Designing a minibinder against a metallophosphoesterase

The target is a metallophosphoesterase.

Target sequence: MLVLGDAHASDTARRETLLAIYRALEPEYVVQAGDLELYDPPAPTWFIAGNNEDLDVIEALRAGEEPPTRVTATLLASTAATVDGWRVAGLSGNYAPTKYDCTRTELEGDRRRHFTHEDVERAATLSDVDILVTHEAPTGLLSYGYDPGCEHIDGLLETLSPALCLVGHHHRHRETEIDGTRVVSLAPAWERYYTLEGDPDGFSLETTDHDCGPHTGAAGTRPQ

Starting binder: MIPLTAEALQTKQDAVRKAIERGDADDELLKAIREVSADWRAGRHVFTKKQFAILQDAHNDQL

Every structure and every effect on binding described here is a computer prediction, not a measurement.

Q: In the starting design, Phe52 on the binder's third helix just grazes the target's Tyr146. What does F52H do?

A: The modelled interface deteriorates. The mutant cannot be placed on the target with confidence, so there are no new contacts to describe. Histidine is smaller and more polar than phenylalanine, but such a light touch on Tyr146 does not explain the setback.

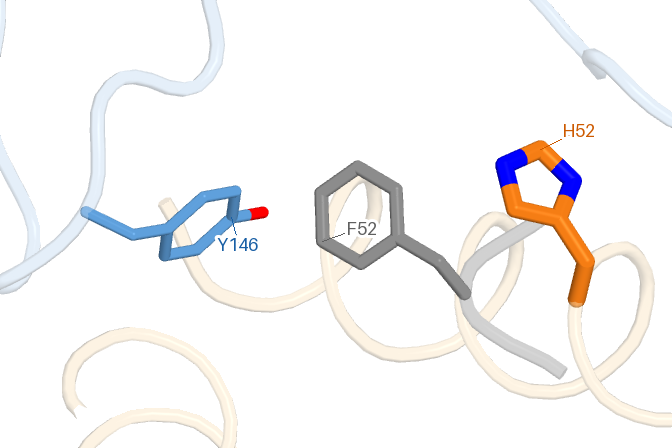
F52H laid onto the starting design's pose near the target's Tyr146, with the old side chain in gray, the new one in orange and target residues in blue. Here and below, any dashes link polar atoms that lie close in one sampled model; some don't hold up in repeat predictions, and the text doesn't count them.

Q: The binder's Asp61, near the end of helix 3, forms a salt bridge with the target's Arg111, a hydrogen bond with Asn94, and another through its own backbone with Asn51. How does D61Y fare?

A: It is predicted to be harmful, and the mutant's position on the target is uncertain. Tyrosine has no negative charge to offer an arginine, and its ring probably fits poorly in a polar spot that suits a short carboxylate.

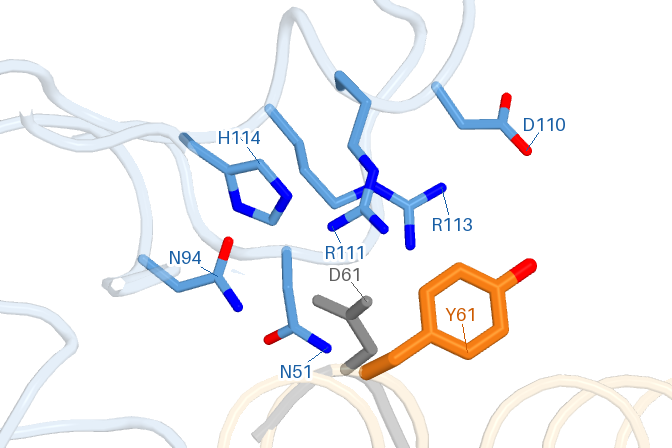
D61Y with the target's Asn51, Asn94, Asp110, Arg111, Arg113 and His114.

Q: Back at the binder's Phe52, with its faint contact to the target's Tyr146, what comes of F52L?

A: The predicted effect is negative, again with no reliable binding arrangement. Leucine keeps the hydrophobic character and histidine kept a ring, yet neither stands in for phenylalanine in the starting design. The contacts do not say why.

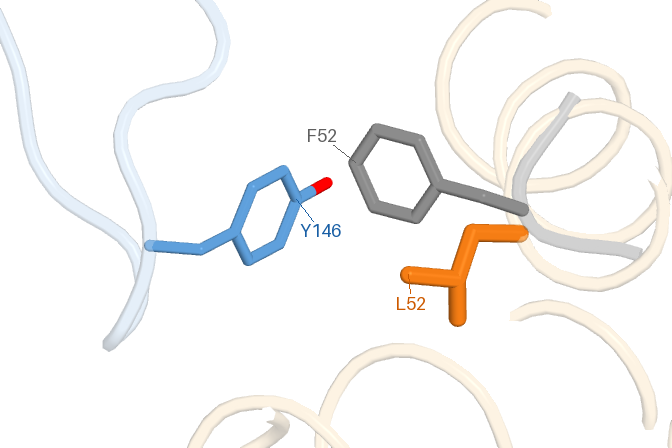
F52L beside the target's Tyr146.

Q: Asn60, on binder helix 3, hydrogen bonds to the backbone of the target's Tyr95, while its own backbone bonds to His169. What happens with N60K?

A: This mutation is expected to hurt, and the model finds no convincing placement for it. Asparagine's short amide can both donate and accept hydrogen bonds close to the helix. Lysine is longer, charged and only a donor, so it probably cannot reproduce the fit against Tyr95.

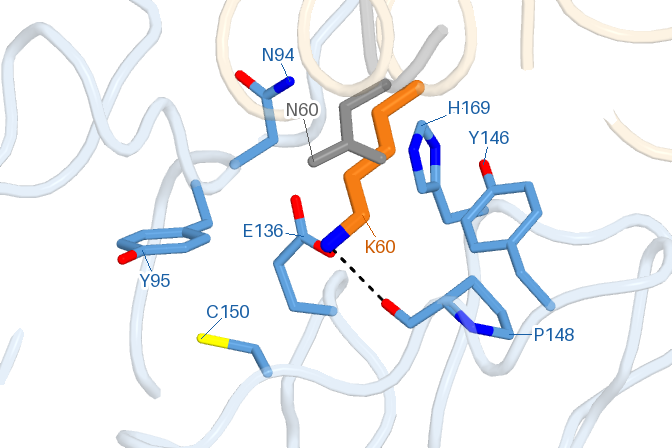
N60K among the target's Asn94, Tyr95, Glu136, Tyr146, Pro148, Cys150 and His169.

Q: The binder's Ala53, also on helix 3, brushes the target's Pro97 and Thr98. What is the effect of A53R?

A: It is predicted to weaken binding, and the geometry of the complex is left in doubt. One possibility is that there is too little room for arginine where the helix passes this target loop.

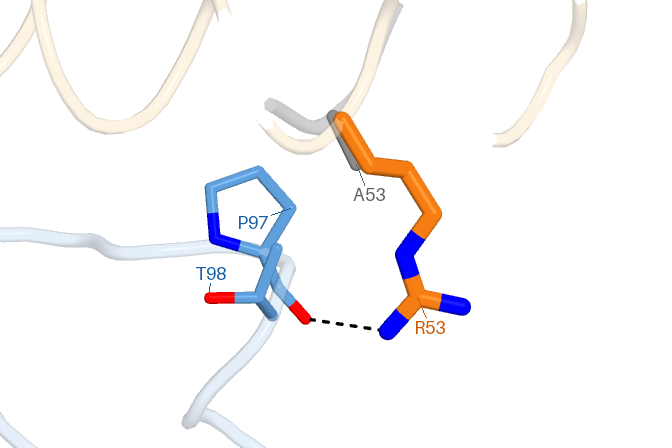
A53R next to the target's Pro97 and Thr98.

Q: Valine is a smaller step from the binder's Ala53, which lies lightly against the target's Pro97 and Thr98. How does A53V turn out?

A: The modelled interface deteriorates here too, without a trustworthy pose to inspect. A long, charged side chain and a compact, hydrophobic one both do worse than alanine, which suggests that size matters more than charge. Valine's branching also makes it less comfortable in a helix.

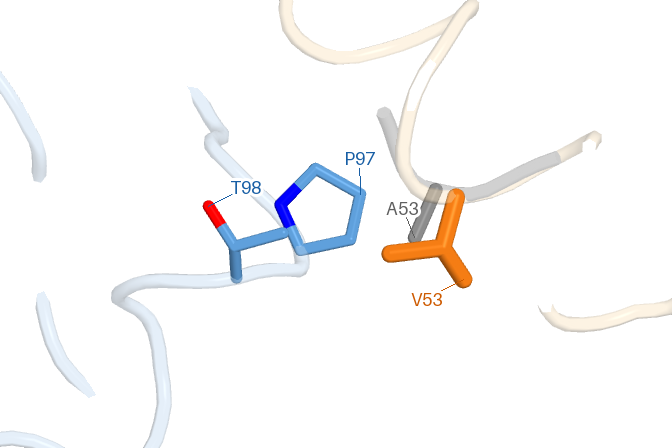
A53V next to the target's Pro97 and Thr98.

Q: Lys50, early in binder helix 3, has no consistent contact with the target. What does K50R do?

A: The predicted effect is strongly positive, and this mutant becomes the incumbent, the design that later mutants are built on and compared with. Arg50 itself only skims the target's Thr98, and the larger changes are elsewhere. Binder helix 2 loses the packing of Leu30 and Ile33 against the target's Tyr146, along with the hydrogen bond from Arg34 to the backbone of Tyr144.

The binder's N-terminal end takes over that part of the target. Thr5 hydrogen bonds to the backbone of the target's Gly145, and Glu7 on helix 1 rests against Tyr144 and Gly145. The gain seems to come from this rearrangement, though the contacts do not reveal how swapping one positive side chain for another brings it about.

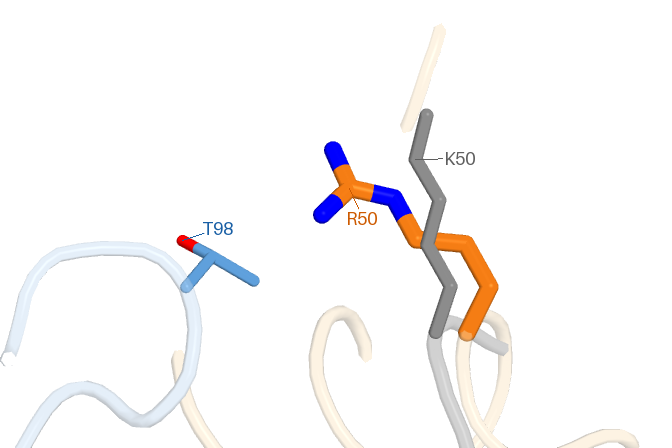
K50R near the target's Thr98.

Q: In the incumbent, Lys12 on binder helix 1 lies against the target's Tyr146 and hydrogen bonds to it. What follows from K12F?

A: It is predicted to strengthen binding, and it joins K50R in the incumbent. Phe12 gives up the hydrogen bond but keeps the packing, and the binder's Leu63 gains contact with the target's Tyr144. Backbone hydrogen bonds are lost from the binder's Asn60 to the target's Asn51 and Asn94, and from the binder's Asp61 to Arg113. A likely reason for the net gain is that a rigid, nonpolar ring covers Tyr146 better than a flexible, charged chain does.

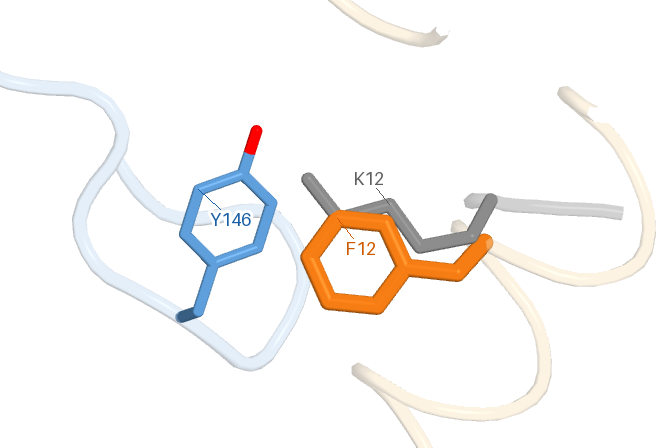
K12F beside the target's Tyr146.

Q: The binder's Gln62, at the end of helix 3, makes no lasting contact with the target. How does Q62H compare?

A: The modelled interface improves, so the incumbent now carries K50R, K12F and Q62H. His62 makes only glancing contact with the target's Asn51 and Arg113. However, the backbone hydrogen bonds that disappeared with K12F return: binder Asn60 to target Asn51 and Asn94, and binder Asp61 to target Arg113. The binder's Leu63 loses a backbone hydrogen bond to the target's Asn52. Histidine may act mainly by settling the end of the helix so that its neighbors line up with their partners.

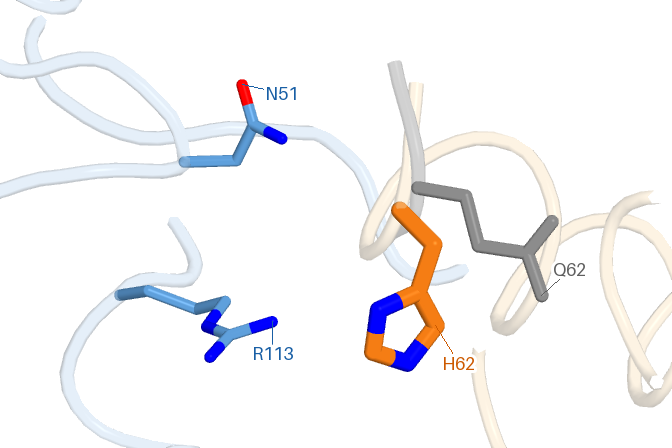
Q62H near the target's Asn51 and Arg113.

Q: The binder's Arg50 has just a light touch on the target's Thr98. What does R50H change?

A: It is predicted to be harmless but no better, and the incumbent keeps arginine. His50 has no persistent contact with the target. This argues that neither the touch on Thr98 nor arginine's particular chemistry is essential in the current design, and it fits an indirect origin for the earlier gain over lysine.

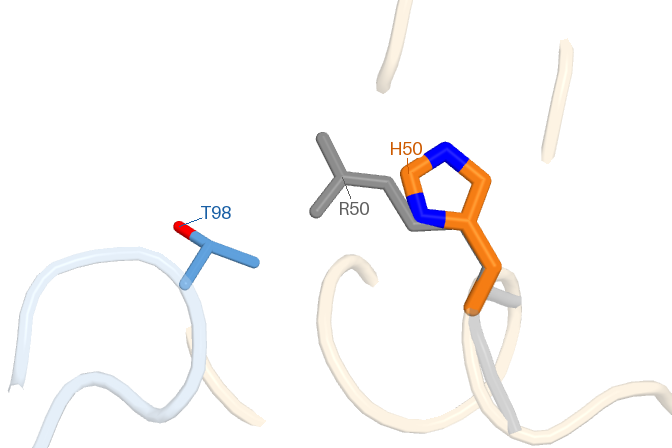
R50H near the target's Thr98.

Q: Asp57, on binder helix 3, sits against the target's Ala96 and Thr98 and hydrogen bonds to both the side chain and the backbone of Thr98. What happens with D57Y?

A: It is expected to hurt badly. Tyr57 finds partners of its own, packing against the target's Ala96, Pro97 and His114 and hydrogen bonding to Arg111, Arg113 and His114, but the bonds to Thr98 are gone. The binder's Thr11 shifts its packing from the target's Tyr144 to Tyr146, Ala53 replaces Gln56 against the target's Pro97, and Asn60 gains a hydrogen bond to the target's Glu136. An unfavorable approach between the binder's Asp24 and the target's Asp110 also disappears.

None of this makes up the loss. The likely lesson is that a small carboxylate holding Thr98 is worth more than the wider reach of a large ring.

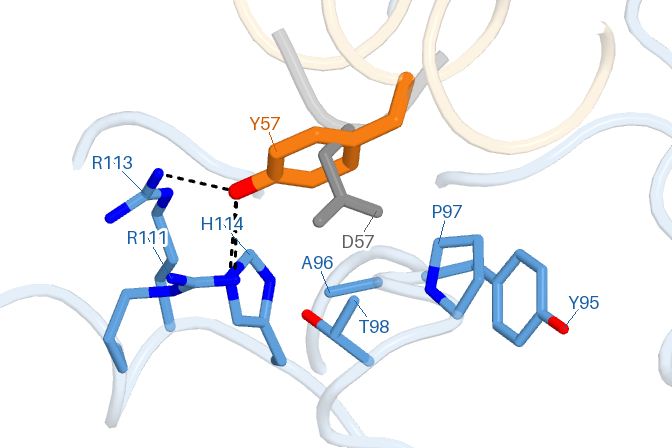
D57Y with the target's Tyr95, Ala96, Pro97, Thr98, Arg111, Arg113 and His114.

Q: Histidine offers a smaller polar ring in place of the binder's Asp57, which contacts the target's Ala96 and hydrogen bonds to Thr98. How does D57H do?

A: The predicted effect is strongly negative. His57 keeps only the packing against Ala96, and the binder's Gln56 loses both its contact with the target's Pro97 and its hydrogen bond to the backbone of Pro148. As with tyrosine, the binder's Asn60 bonds to the target's Glu136 and the repulsion between Asp24 and the target's Asp110 is relieved. Both mutants let go of Thr98 and disturb Gln56, which suggests that Asp57 anchors this stretch of the helix.

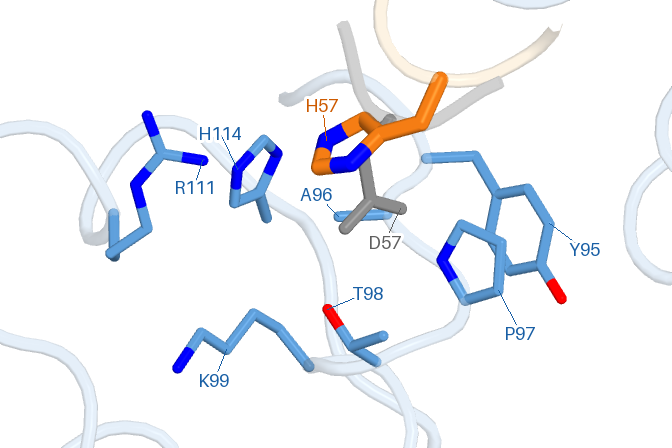
D57H with the target's Tyr95, Ala96, Pro97, Thr98, Lys99, Arg111 and His114.

Q: Ala42, on binder helix 2, has no regular partner on the target. What is the result of A42G?

A: The modelled interface is essentially unchanged, and the mutation is not kept. Gly42 stays clear of the target too. Glycine tends to destabilize helices, but any such cost does not show in this comparison.

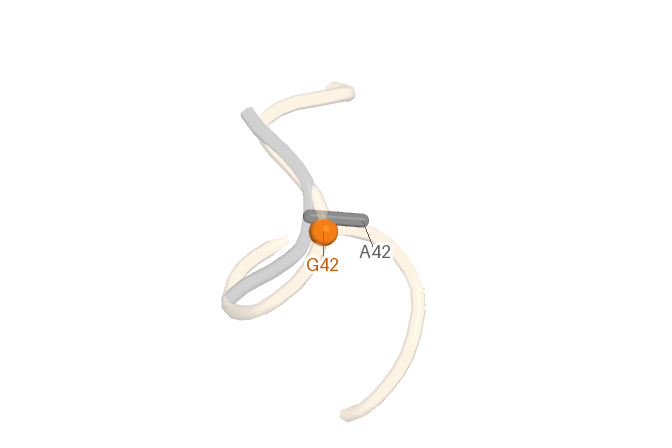
A42G, with no target residue close enough to be drawn.

Q: In the incumbent, the binder's Phe52 now packs against the target's Tyr146. What does F52E do?

A: The predicted effect is neutral, so phenylalanine stays. Glu52 only grazes Tyr146. This is a surprise after histidine and leucine, but those were tried in the starting design. With the binder's Ala8 and Phe12 now lying against Tyr146, the ring at position 52 may have become dispensable. A position's tolerance can depend on the design around it.

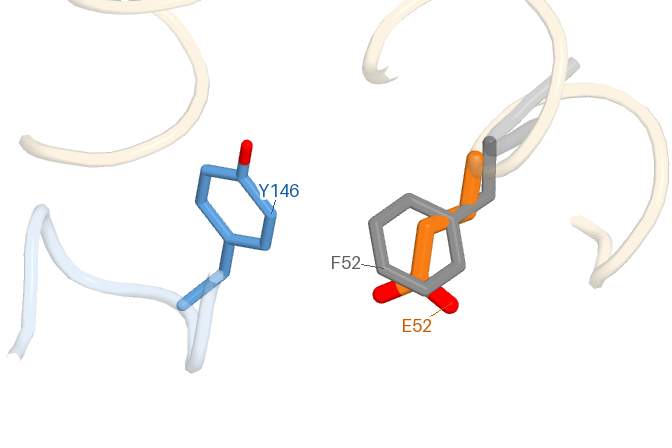
F52E beside the target's Tyr146.

Q: The binder's Ala53 still sits at the fringe of the target's Pro97 and Thr98. How does A53G fare?

A: It is predicted to be harmless, with no gain, and the incumbent keeps alanine. Gly53 retains the same faint contacts. That fits a position where staying small matters more than the methyl group does, although arginine and valine were tried only in the starting design.

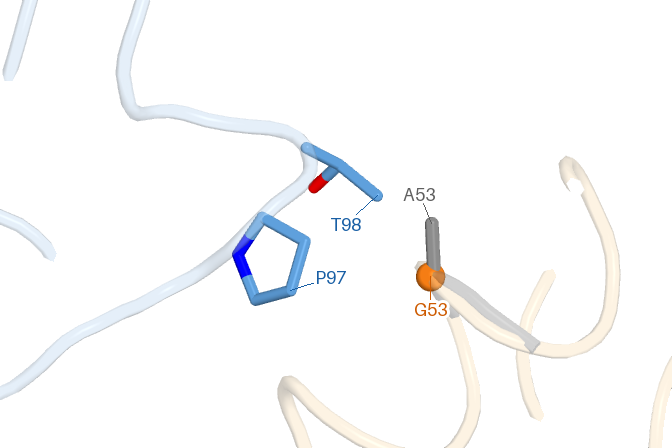
A53G next to the target's Pro97 and Thr98.

The best design overall carries K12F, K50R and Q62H. Its modelled interface is confidently placed and much improved over the start.

Final binder: MIPLTAEALQTFQDAVRKAIERGDADDELLKAIREVSADWRAGRHVFTKRQFAILQDAHNDHL

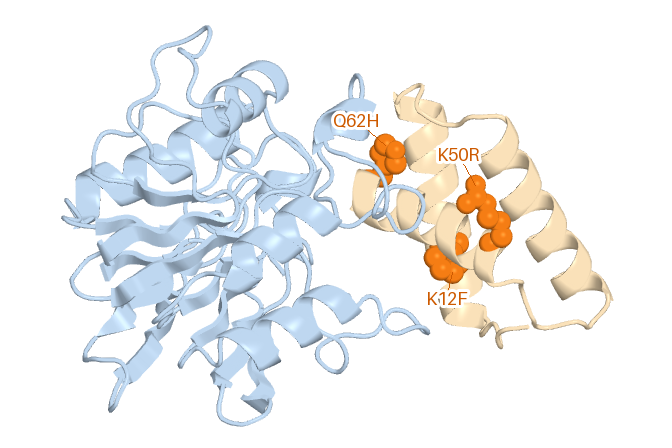
The final complex, with the target in pale blue, the binder in pale orange and the side chains that differ from the start as orange spheres.

So what does this target want? The predictions favor a binder that covers the target's loop from Tyr144 to Tyr146 with helices 1 and 3. The binder's Thr5, Ala8 and Thr11 hydrogen bond to that loop's backbone, and Glu7 lies against it. The binder's Phe12, Phe52, Gln56 and His59 gather around Tyr146, while Leu63 meets the target's Tyr144, His169 and His170. An aromatic ring is favored over lysine at position 12, whereas position 52 accepts glutamate in the final design.

Along helix 3, the predictions favor short polar side chains: Asp57 for the target's Thr98, Asn60 for the backbone of Tyr95, and Asp61 for Asn94 and His114. Arginine or histidine at 50 and histidine at 62 suit the design, probably indirectly. The changes they disfavor are tyrosine or histidine at 57 above all, and, judging from the starting design, lysine at 60, tyrosine at 61, histidine or leucine at 52, and side chains larger than alanine at 53.